# Minibinder variants against a DUF4258 domain-containing protein

The target was a bacterial DUF4258 domain-containing protein.

Target sequence: MLEIADLQALCADETIALTGHVLARMRQRGIRYTDIKHTIQTGEIIEQYATDYPYPSCLISSVDLHIVCGIGNGVLYIITAYRPSAEKWEADGKTRRS

Starting binder: QNFSDREPTPEEVRIQFEILGLVRMPTSEFLDYMSQLSKKERKEMLNYMRQYAKDSKVLEKYKKRIAELLKEAKKKFGQ

Every structure and binding outcome here came from computation rather than experiment.

## Around the target's Asp52 to Tyr55 loop

In step 1, Lys57 to Trp with Tyr62 to Glu appeared highly detrimental to predicted binding. In the starting binder, Lys57 lay against target Tyr53, and Tyr62 hydrogen-bonded to target Asp52. The variant could not be placed reliably on the target. A glutamate near that aspartate might be repelled, though the bulky tryptophan could also have been responsible. The start remained the incumbent, the best design so far and the basis for the next step.

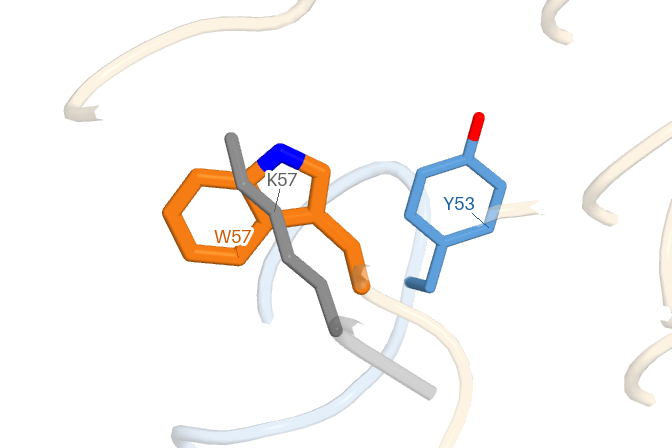
Binder Lys57 to Trp beside target Tyr53, with the old side chain in gray, the new one in orange and the target in blue. Only one of the repeated predictions is pictured each time, with dashes for its possible hydrogen bonds; the discussion ignores those that don't recur across predictions.

In step 2, modeling suggested that, upon changing Leu20 to Ile, the binder roughly retained its affinity. Leucine only grazed target Asp52, Tyr53 and Ile79, whereas isoleucine settled against Ile79, and binder Arg24 picked up target Tyr49. These extra contacts brought no clear advantage, so Leu20 stayed.

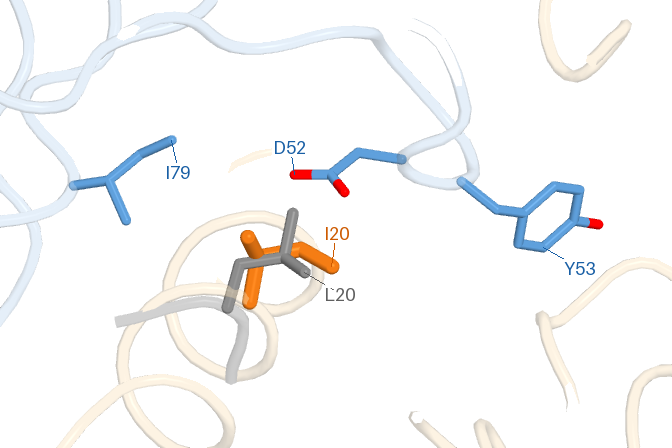
Binder Leu20 to Ile, with target Asp52, Tyr53 and Ile79.

Given Phe17 to Leu and Tyr62 to Leu in step 3, the variant was expected to fall short of the incumbent in binding. The smaller residue at binder position 17 kept target Tyr55, Tyr77 and Ile79 and added Pro54, but no longer reached Gly70 or Ile71. Binder Leu62, with no hydroxyl to offer, let go of target Asp52. Either loss could have mattered, and neither mutation was kept.

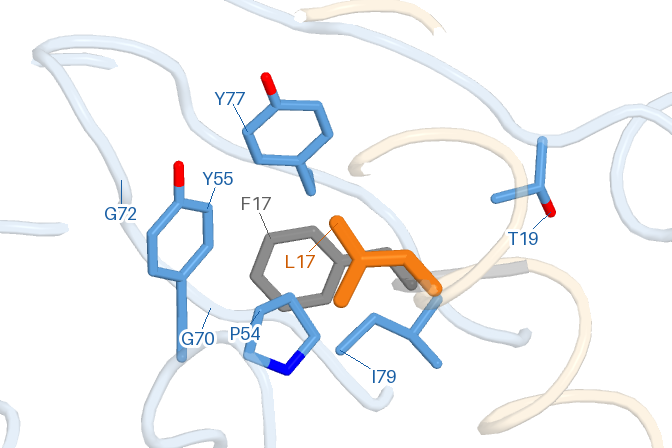
Binder Phe17 to Leu among target Pro54, Tyr55, Gly70, Tyr77 and Ile79.

Step 4 combined Tyr33 to Arg, Lys57 to Phe and Tyr62 to Val, and predicted affinity went down sharply. Binder Tyr33 had covered target Gly20, His21 and Ala24, while the other two positions had met target Tyr53 and Asp52. No trustworthy bound arrangement emerged, perhaps because two separate patches were disturbed at once. The incumbent stood.

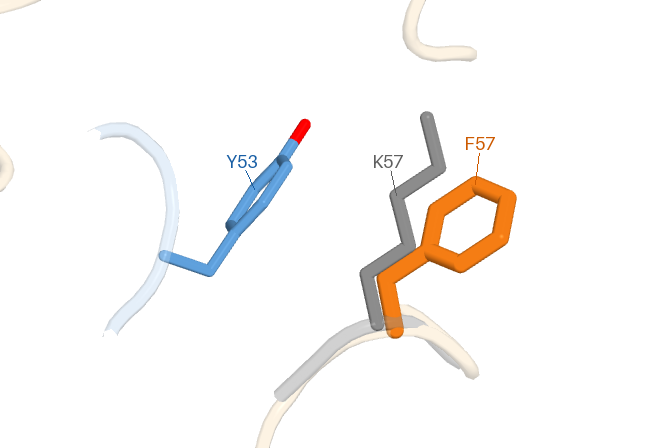
Binder Lys57 to Phe near target Tyr53, with the variant laid onto the earlier design's pose.

## The binder's second helix and target His21

In step 5, modeled binding after Ser28 to Asp was stronger. Neither residue, in the binder's second helix, made a lasting contact with the target, so contacts did not explain the gain. Longer-range attraction was one possibility, since the neighboring binder Glu29 formed salt bridges with target Arg25 and Arg29. The Asp28 variant became the incumbent.

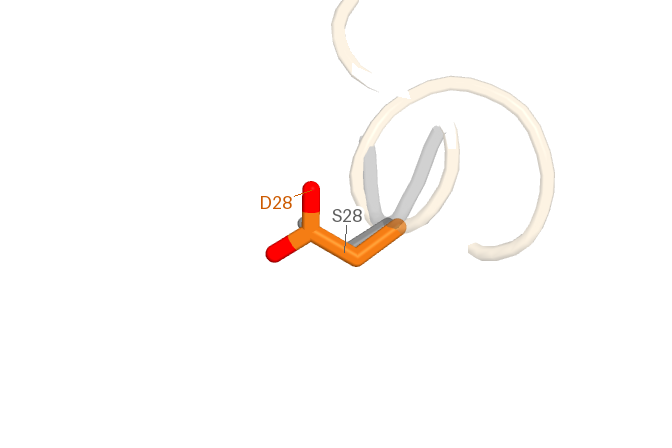
Binder Ser28 to Asp, with no target residue close enough to be drawn.

In step 6, Glu18 to Thr with Lys57 to His appeared very damaging to predicted binding. Binder Glu18 had reached from the first helix to touch target Thr19 and hydrogen-bond to the backbone of Gly20 and His21, as well as the His21 side chain. A carboxylate suits the exposed backbone amides at the start of a helix, and the short threonine merely leaned on His21. Binder His57 still met target Tyr53, making the lost glutamate the likelier cause. Both mutations were dropped.

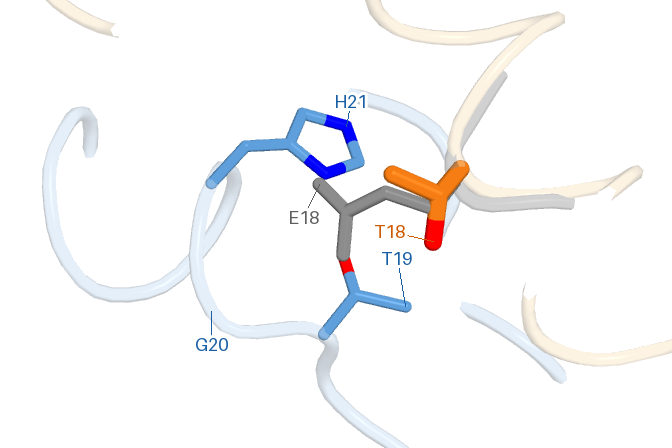
Binder Glu18 to Thr, with target Thr19, Gly20 and His21.

## The binder's first helix against target Tyr55 and Tyr77

For step 7, modeling suggested that, upon changing Val13 to Thr and Glu44 to Gln, the binder gained affinity. Threonine, similar to valine in shape, preserved the contacts with target Tyr55 and Tyr77 and added a hydrogen bond to target Asn73. Binder Pro8 also came against Tyr55. Position 44, in the binder's third helix, had no persistent target contact either way, which pointed toward Thr13 without isolating it. Both mutations were carried forward.

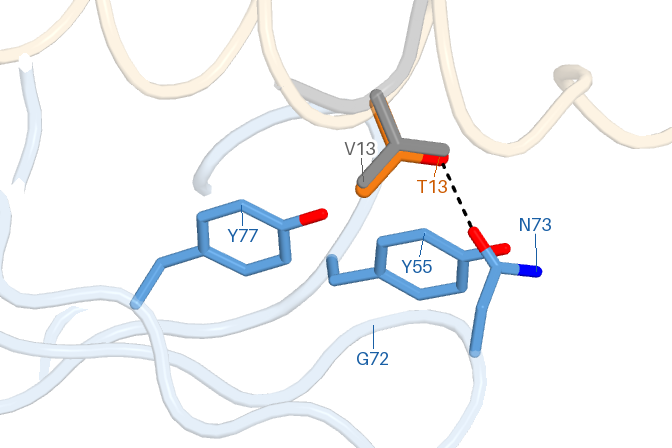
Binder Val13 to Thr, with target Tyr55, Gly72, Asn73 and Tyr77.

Given Gln16 to Leu, Phe17 to Met and Tyr33 to Phe in step 8, the variant was expected to surpass the incumbent in binding. Binder Leu16 offered target Pro54 a more hydrophobic partner. Flexible Met17 held target Tyr55, Tyr77 and Ile79 while giving up Gly70 and Ile71, and Phe33 covered the same target residues as the tyrosine had. Hydrogen bonds to target Asn73 and Tyr53 disappeared, so a better nonpolar fit may have outweighed them. All three mutations entered the incumbent, with no way to divide the credit.

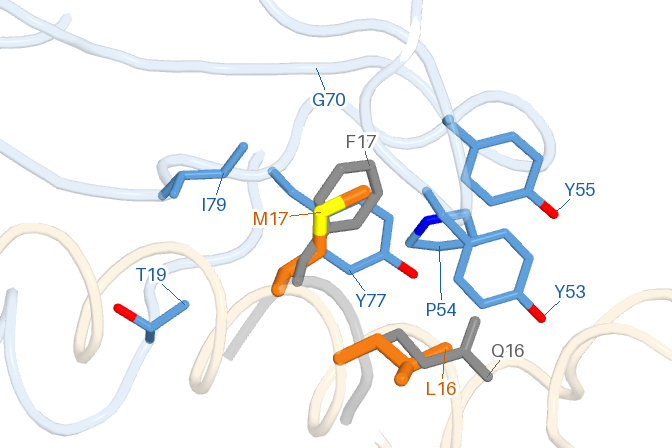
Binder Phe17 to Met and Gln16 to Leu, with target Pro54, Tyr55, Tyr77 and Ile79.

Step 9 paired Met17 to Phe with Tyr52 to Trp, and predicted affinity fell steeply. Phenylalanine recovered target Gly70 and Ile71. However, binder Tyr52 in the third helix had rested on target Tyr53 and hydrogen-bonded to its backbone, and tryptophan did neither. Losing that hydroxyl was a plausible cause, although the reversion could have contributed. Neither change was kept.

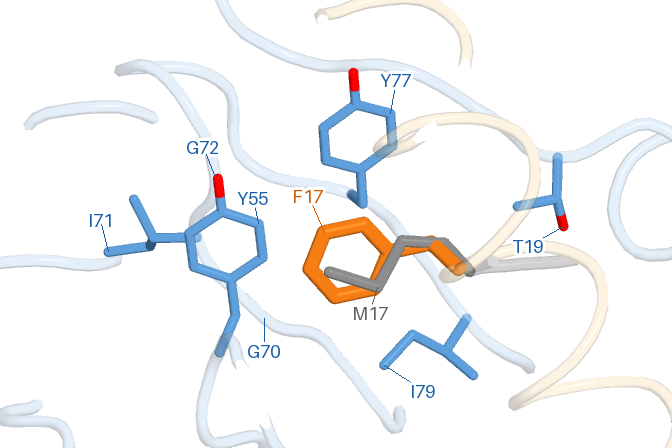
Binder Met17 to Phe, with target Tyr55, Gly70, Ile71, Tyr77 and Ile79.

In step 10, computed binding after Leu16 to Glu, Leu20 to Val and Leu59 to Tyr was much weaker. Binder Leu16 had lain against target Pro54, while the other two leucines only brushed the target. With no reliable complex to inspect, I could only suspect the new charge beside proline, valine's poor fit to a helix, or the bulk of tyrosine. The incumbent was unchanged.

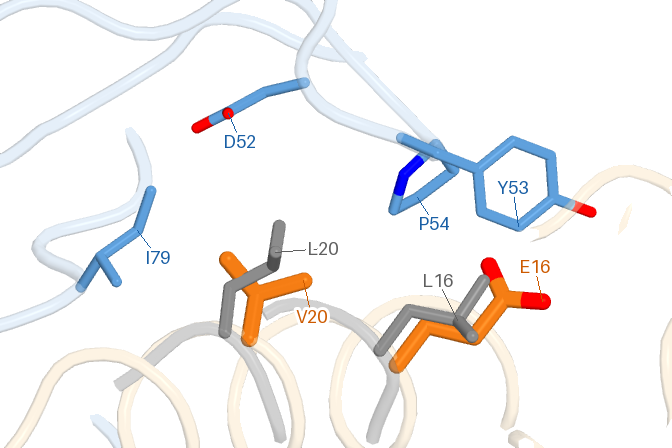
Binder Leu20 to Val and Leu16 to Glu, with target Asp52, Tyr53, Pro54 and Ile79.

## The binder residues surrounding target Tyr55

In step 11, Glu7 to Leu appeared strongly detrimental to modeled binding. Glu7, in the binder's N-terminal loop, had hydrogen-bonded to target Tyr55, whereas leucine found no stable partner. Binder Ser4 and Tyr52 also lost their packing against target Tyr53, as did binder Tyr62 against target Asp52, suggesting a disturbance along that whole target loop. Glu7 stayed.

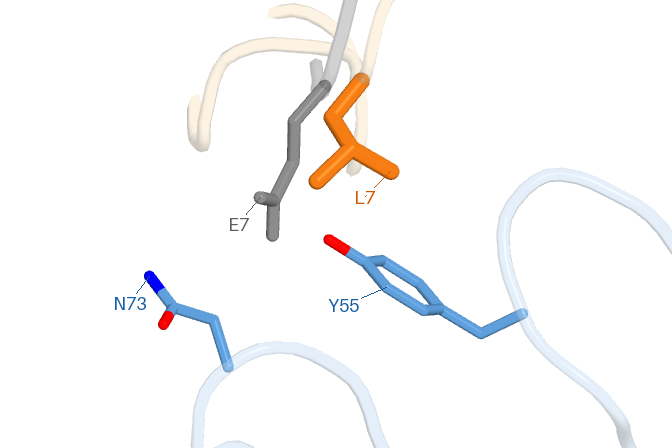
Binder Glu7 to Leu, with target Tyr55 and Asn73.

Step 12 reverted Thr13 to Val, Leu16 to Gln and Met17 to Phe, and modeling suggested that the binder lost much of its affinity. All three positions kept their target partners, and the phenylalanine again reached target Gly70 and Ile71. The contacts therefore did not account for the drop, a reminder that touching more residues need not mean fitting better. The reversions were discarded.

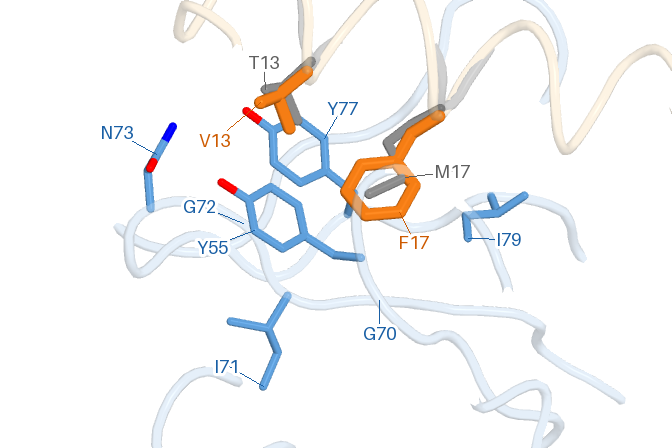
Binder Met17 to Phe and Thr13 to Val, with target Tyr55, Gly70, Ile71, Asn73, Tyr77 and Ile79.

Given Glu7 to Ile in step 13, the variant was expected to bind less well than the incumbent. Isoleucine only skimmed target Tyr55 and could not hydrogen-bond to it, and binder Pro8 slipped off the same ring. Like leucine, this hydrophobic side chain seemed ill suited to the binder's loop, and it was not kept.

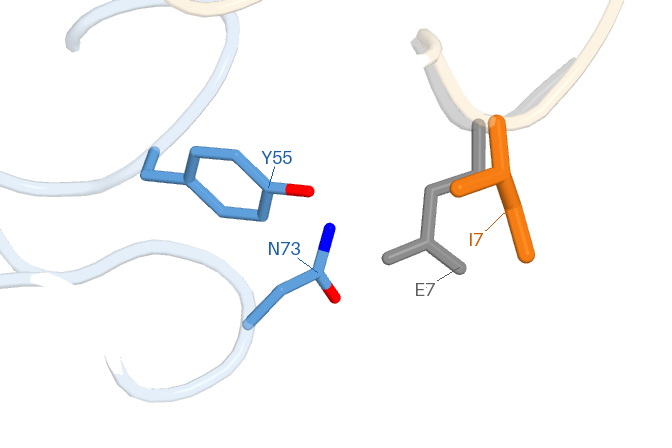
Binder Glu7 to Ile, with target Tyr55 and Asn73.

In step 14, predicted affinity for the Thr13 to Val variant went far down. Valine still touched target Tyr55 and Tyr77, but binder Glu7 lost its hydrogen bond to Tyr55 and binder Pro8 lost its packing there. The incumbent already lacked the bond to target Asn73, so the threonine hydroxyl more likely helped by positioning the binder's N-terminal loop. This mutation alone could have accounted for step 12. Thr13 stayed.

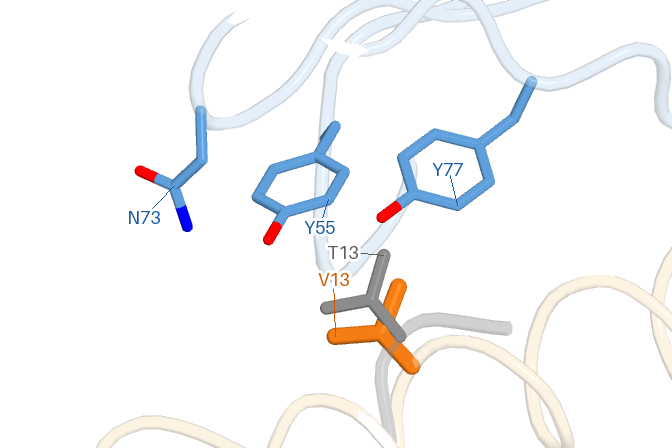
Binder Thr13 to Val, with target Tyr55, Asn73 and Tyr77.

## The target's His21 helix and Tyr53 loop

In step 15, predicted binding after Met25 to Leu was about the same. Both side chains reached target His21 from the loop following the binder's first helix, so either medium-sized hydrophobic residue seemed adequate. The incumbent kept Met25.

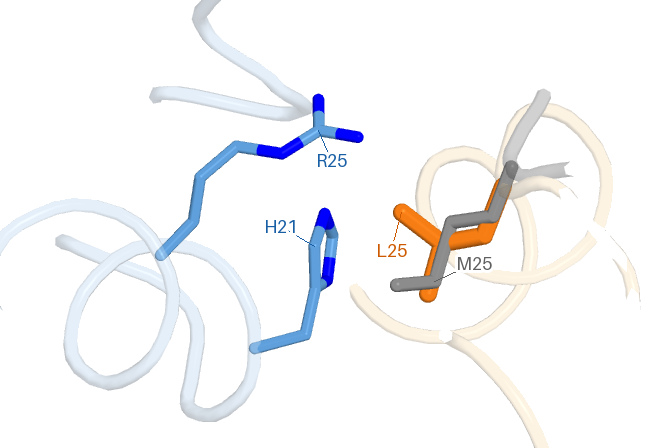
Binder Met25 to Leu, with target His21 and Arg25.

In step 16, Glu7 to Asp appeared largely inconsequential for computed binding. The shorter aspartate lost the hydrogen bond to target Tyr55 and formed no lasting replacement. That bond was thus apparently dispensable, and the penalties for leucine and isoleucine more probably reflected lost charge or polarity. Glu7 was retained.

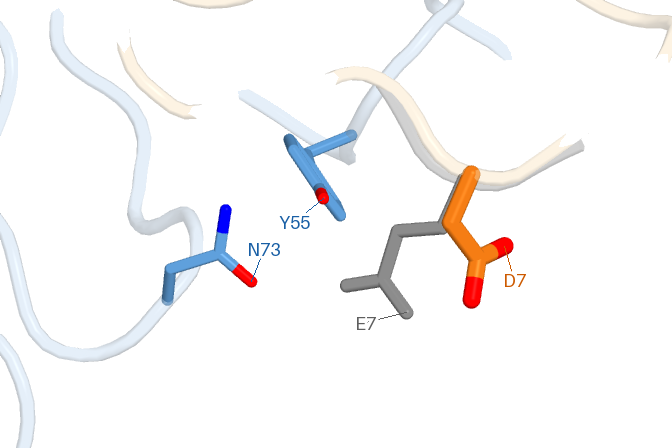
Binder Glu7 to Asp, with target Tyr55 and Asn73.

For step 17, modeling suggested that, upon changing Leu20 to Pro, the binder lost a great deal of affinity. Both residues made only glancing contact with target Tyr53 and Ile79. Proline lacks the backbone amide hydrogen that a helix needs, so it probably distorted the binder's first helix. Consistent with that, binder Arg24 left target Val68, and binder Ser4 and Pro8 lost packing against the target loop. Leu20 stayed.

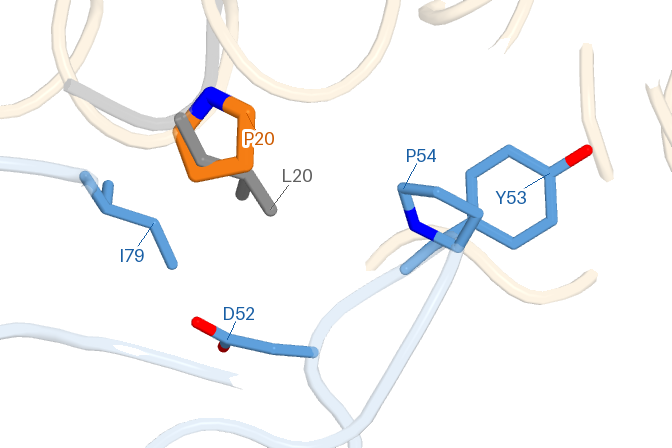
Binder Leu20 to Pro, with target Asp52, Tyr53, Pro54 and Ile79.

Given Phe33 to Leu in step 18, the variant was expected to fall far short of the incumbent in binding. The ring had spanned target Gly20, His21 and Ala24, where small side chains leave room for a flat aromatic group. Leucine met target His21 and Arg25 instead, while binder Glu18 lost its hydrogen bond to the His21 backbone and binder Met25 lost contact with His21. The ring seemed to seat this whole patch, and it was retained.

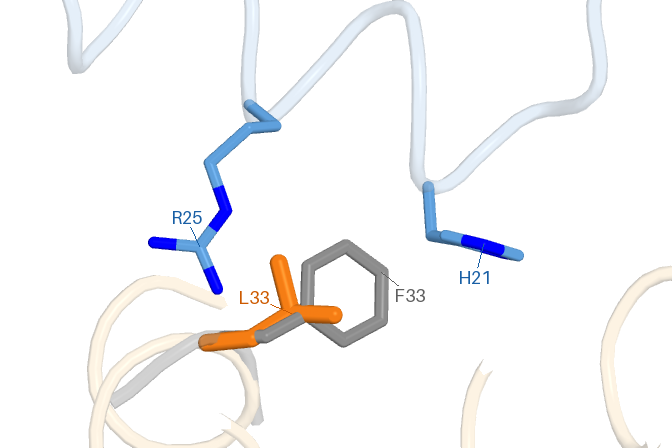
Binder Phe33 to Leu near target His21 and Arg25, with the old binder laid onto the new pose.

In step 19, predicted affinity for the Phe3 to Leu variant went down. The backbone hydrogen bond from this binder loop position to target Tyr53 survived, but the side-chain packing did not, and binder Tyr52 also lost its hold on Tyr53. A new salt bridge from binder Lys61 to target Asp52 apparently could not replace those aromatic contacts. Phe3 stayed.

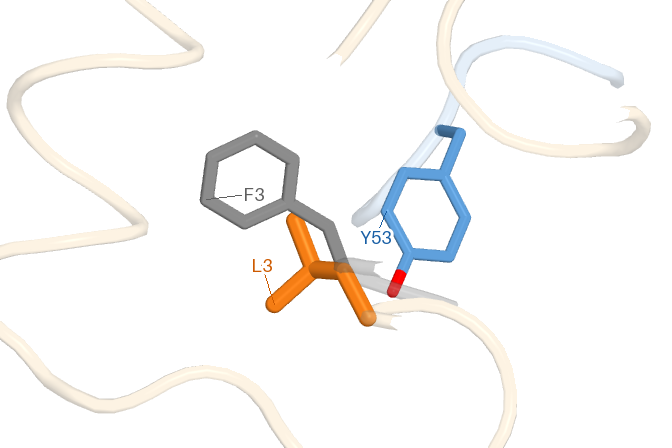
Binder Phe3 to Leu beside target Tyr53.

## The whole interface

The best design was the step 8 variant, predicted to bind far better than the start. It carried Val13 to Thr, Gln16 to Leu, Phe17 to Met, Ser28 to Asp, Tyr33 to Phe and Glu44 to Gln.

Final binder: QNFSDREPTPEETRILMEILGLVRMPTDEFLDFMSQLSKKERKQMLNYMRQYAKDSKVLEKYKKRIAELLKEAKKKFGQ

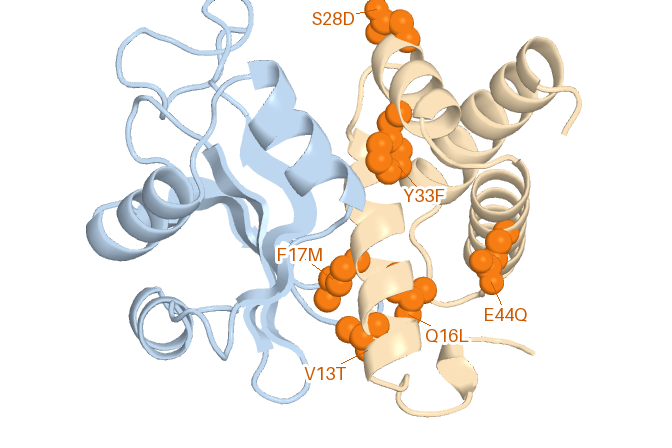
The final complex, with the target in pale blue, the binder in pale orange and side chains that differ from the start as orange spheres.

At the target's His21 helix, the predictions favored an aromatic ring at binder position 33, Met or Leu at 25, and probably the hydrogen-bonding Glu18. Binder Glu29 paired with the target's arginines, and Asp was preferred to Ser beside it at 28.

Across target Pro54, Tyr55, Tyr77 and Ile79, they favored binder Thr13 and an acidic residue at 7, with Leu16 and Met17 supported only as part of a group. Around target Asp52 and Tyr53, they favored binder Phe3 and, on evidence from combined mutations, tyrosines at 52 and 62, alongside the salt bridge from binder Arg24, which was never varied.

The clearest things to avoid in the binder, by these predictions, were leucine in place of the rings at 3 and 33, aliphatic residues at 7, valine at 13 and proline at 20.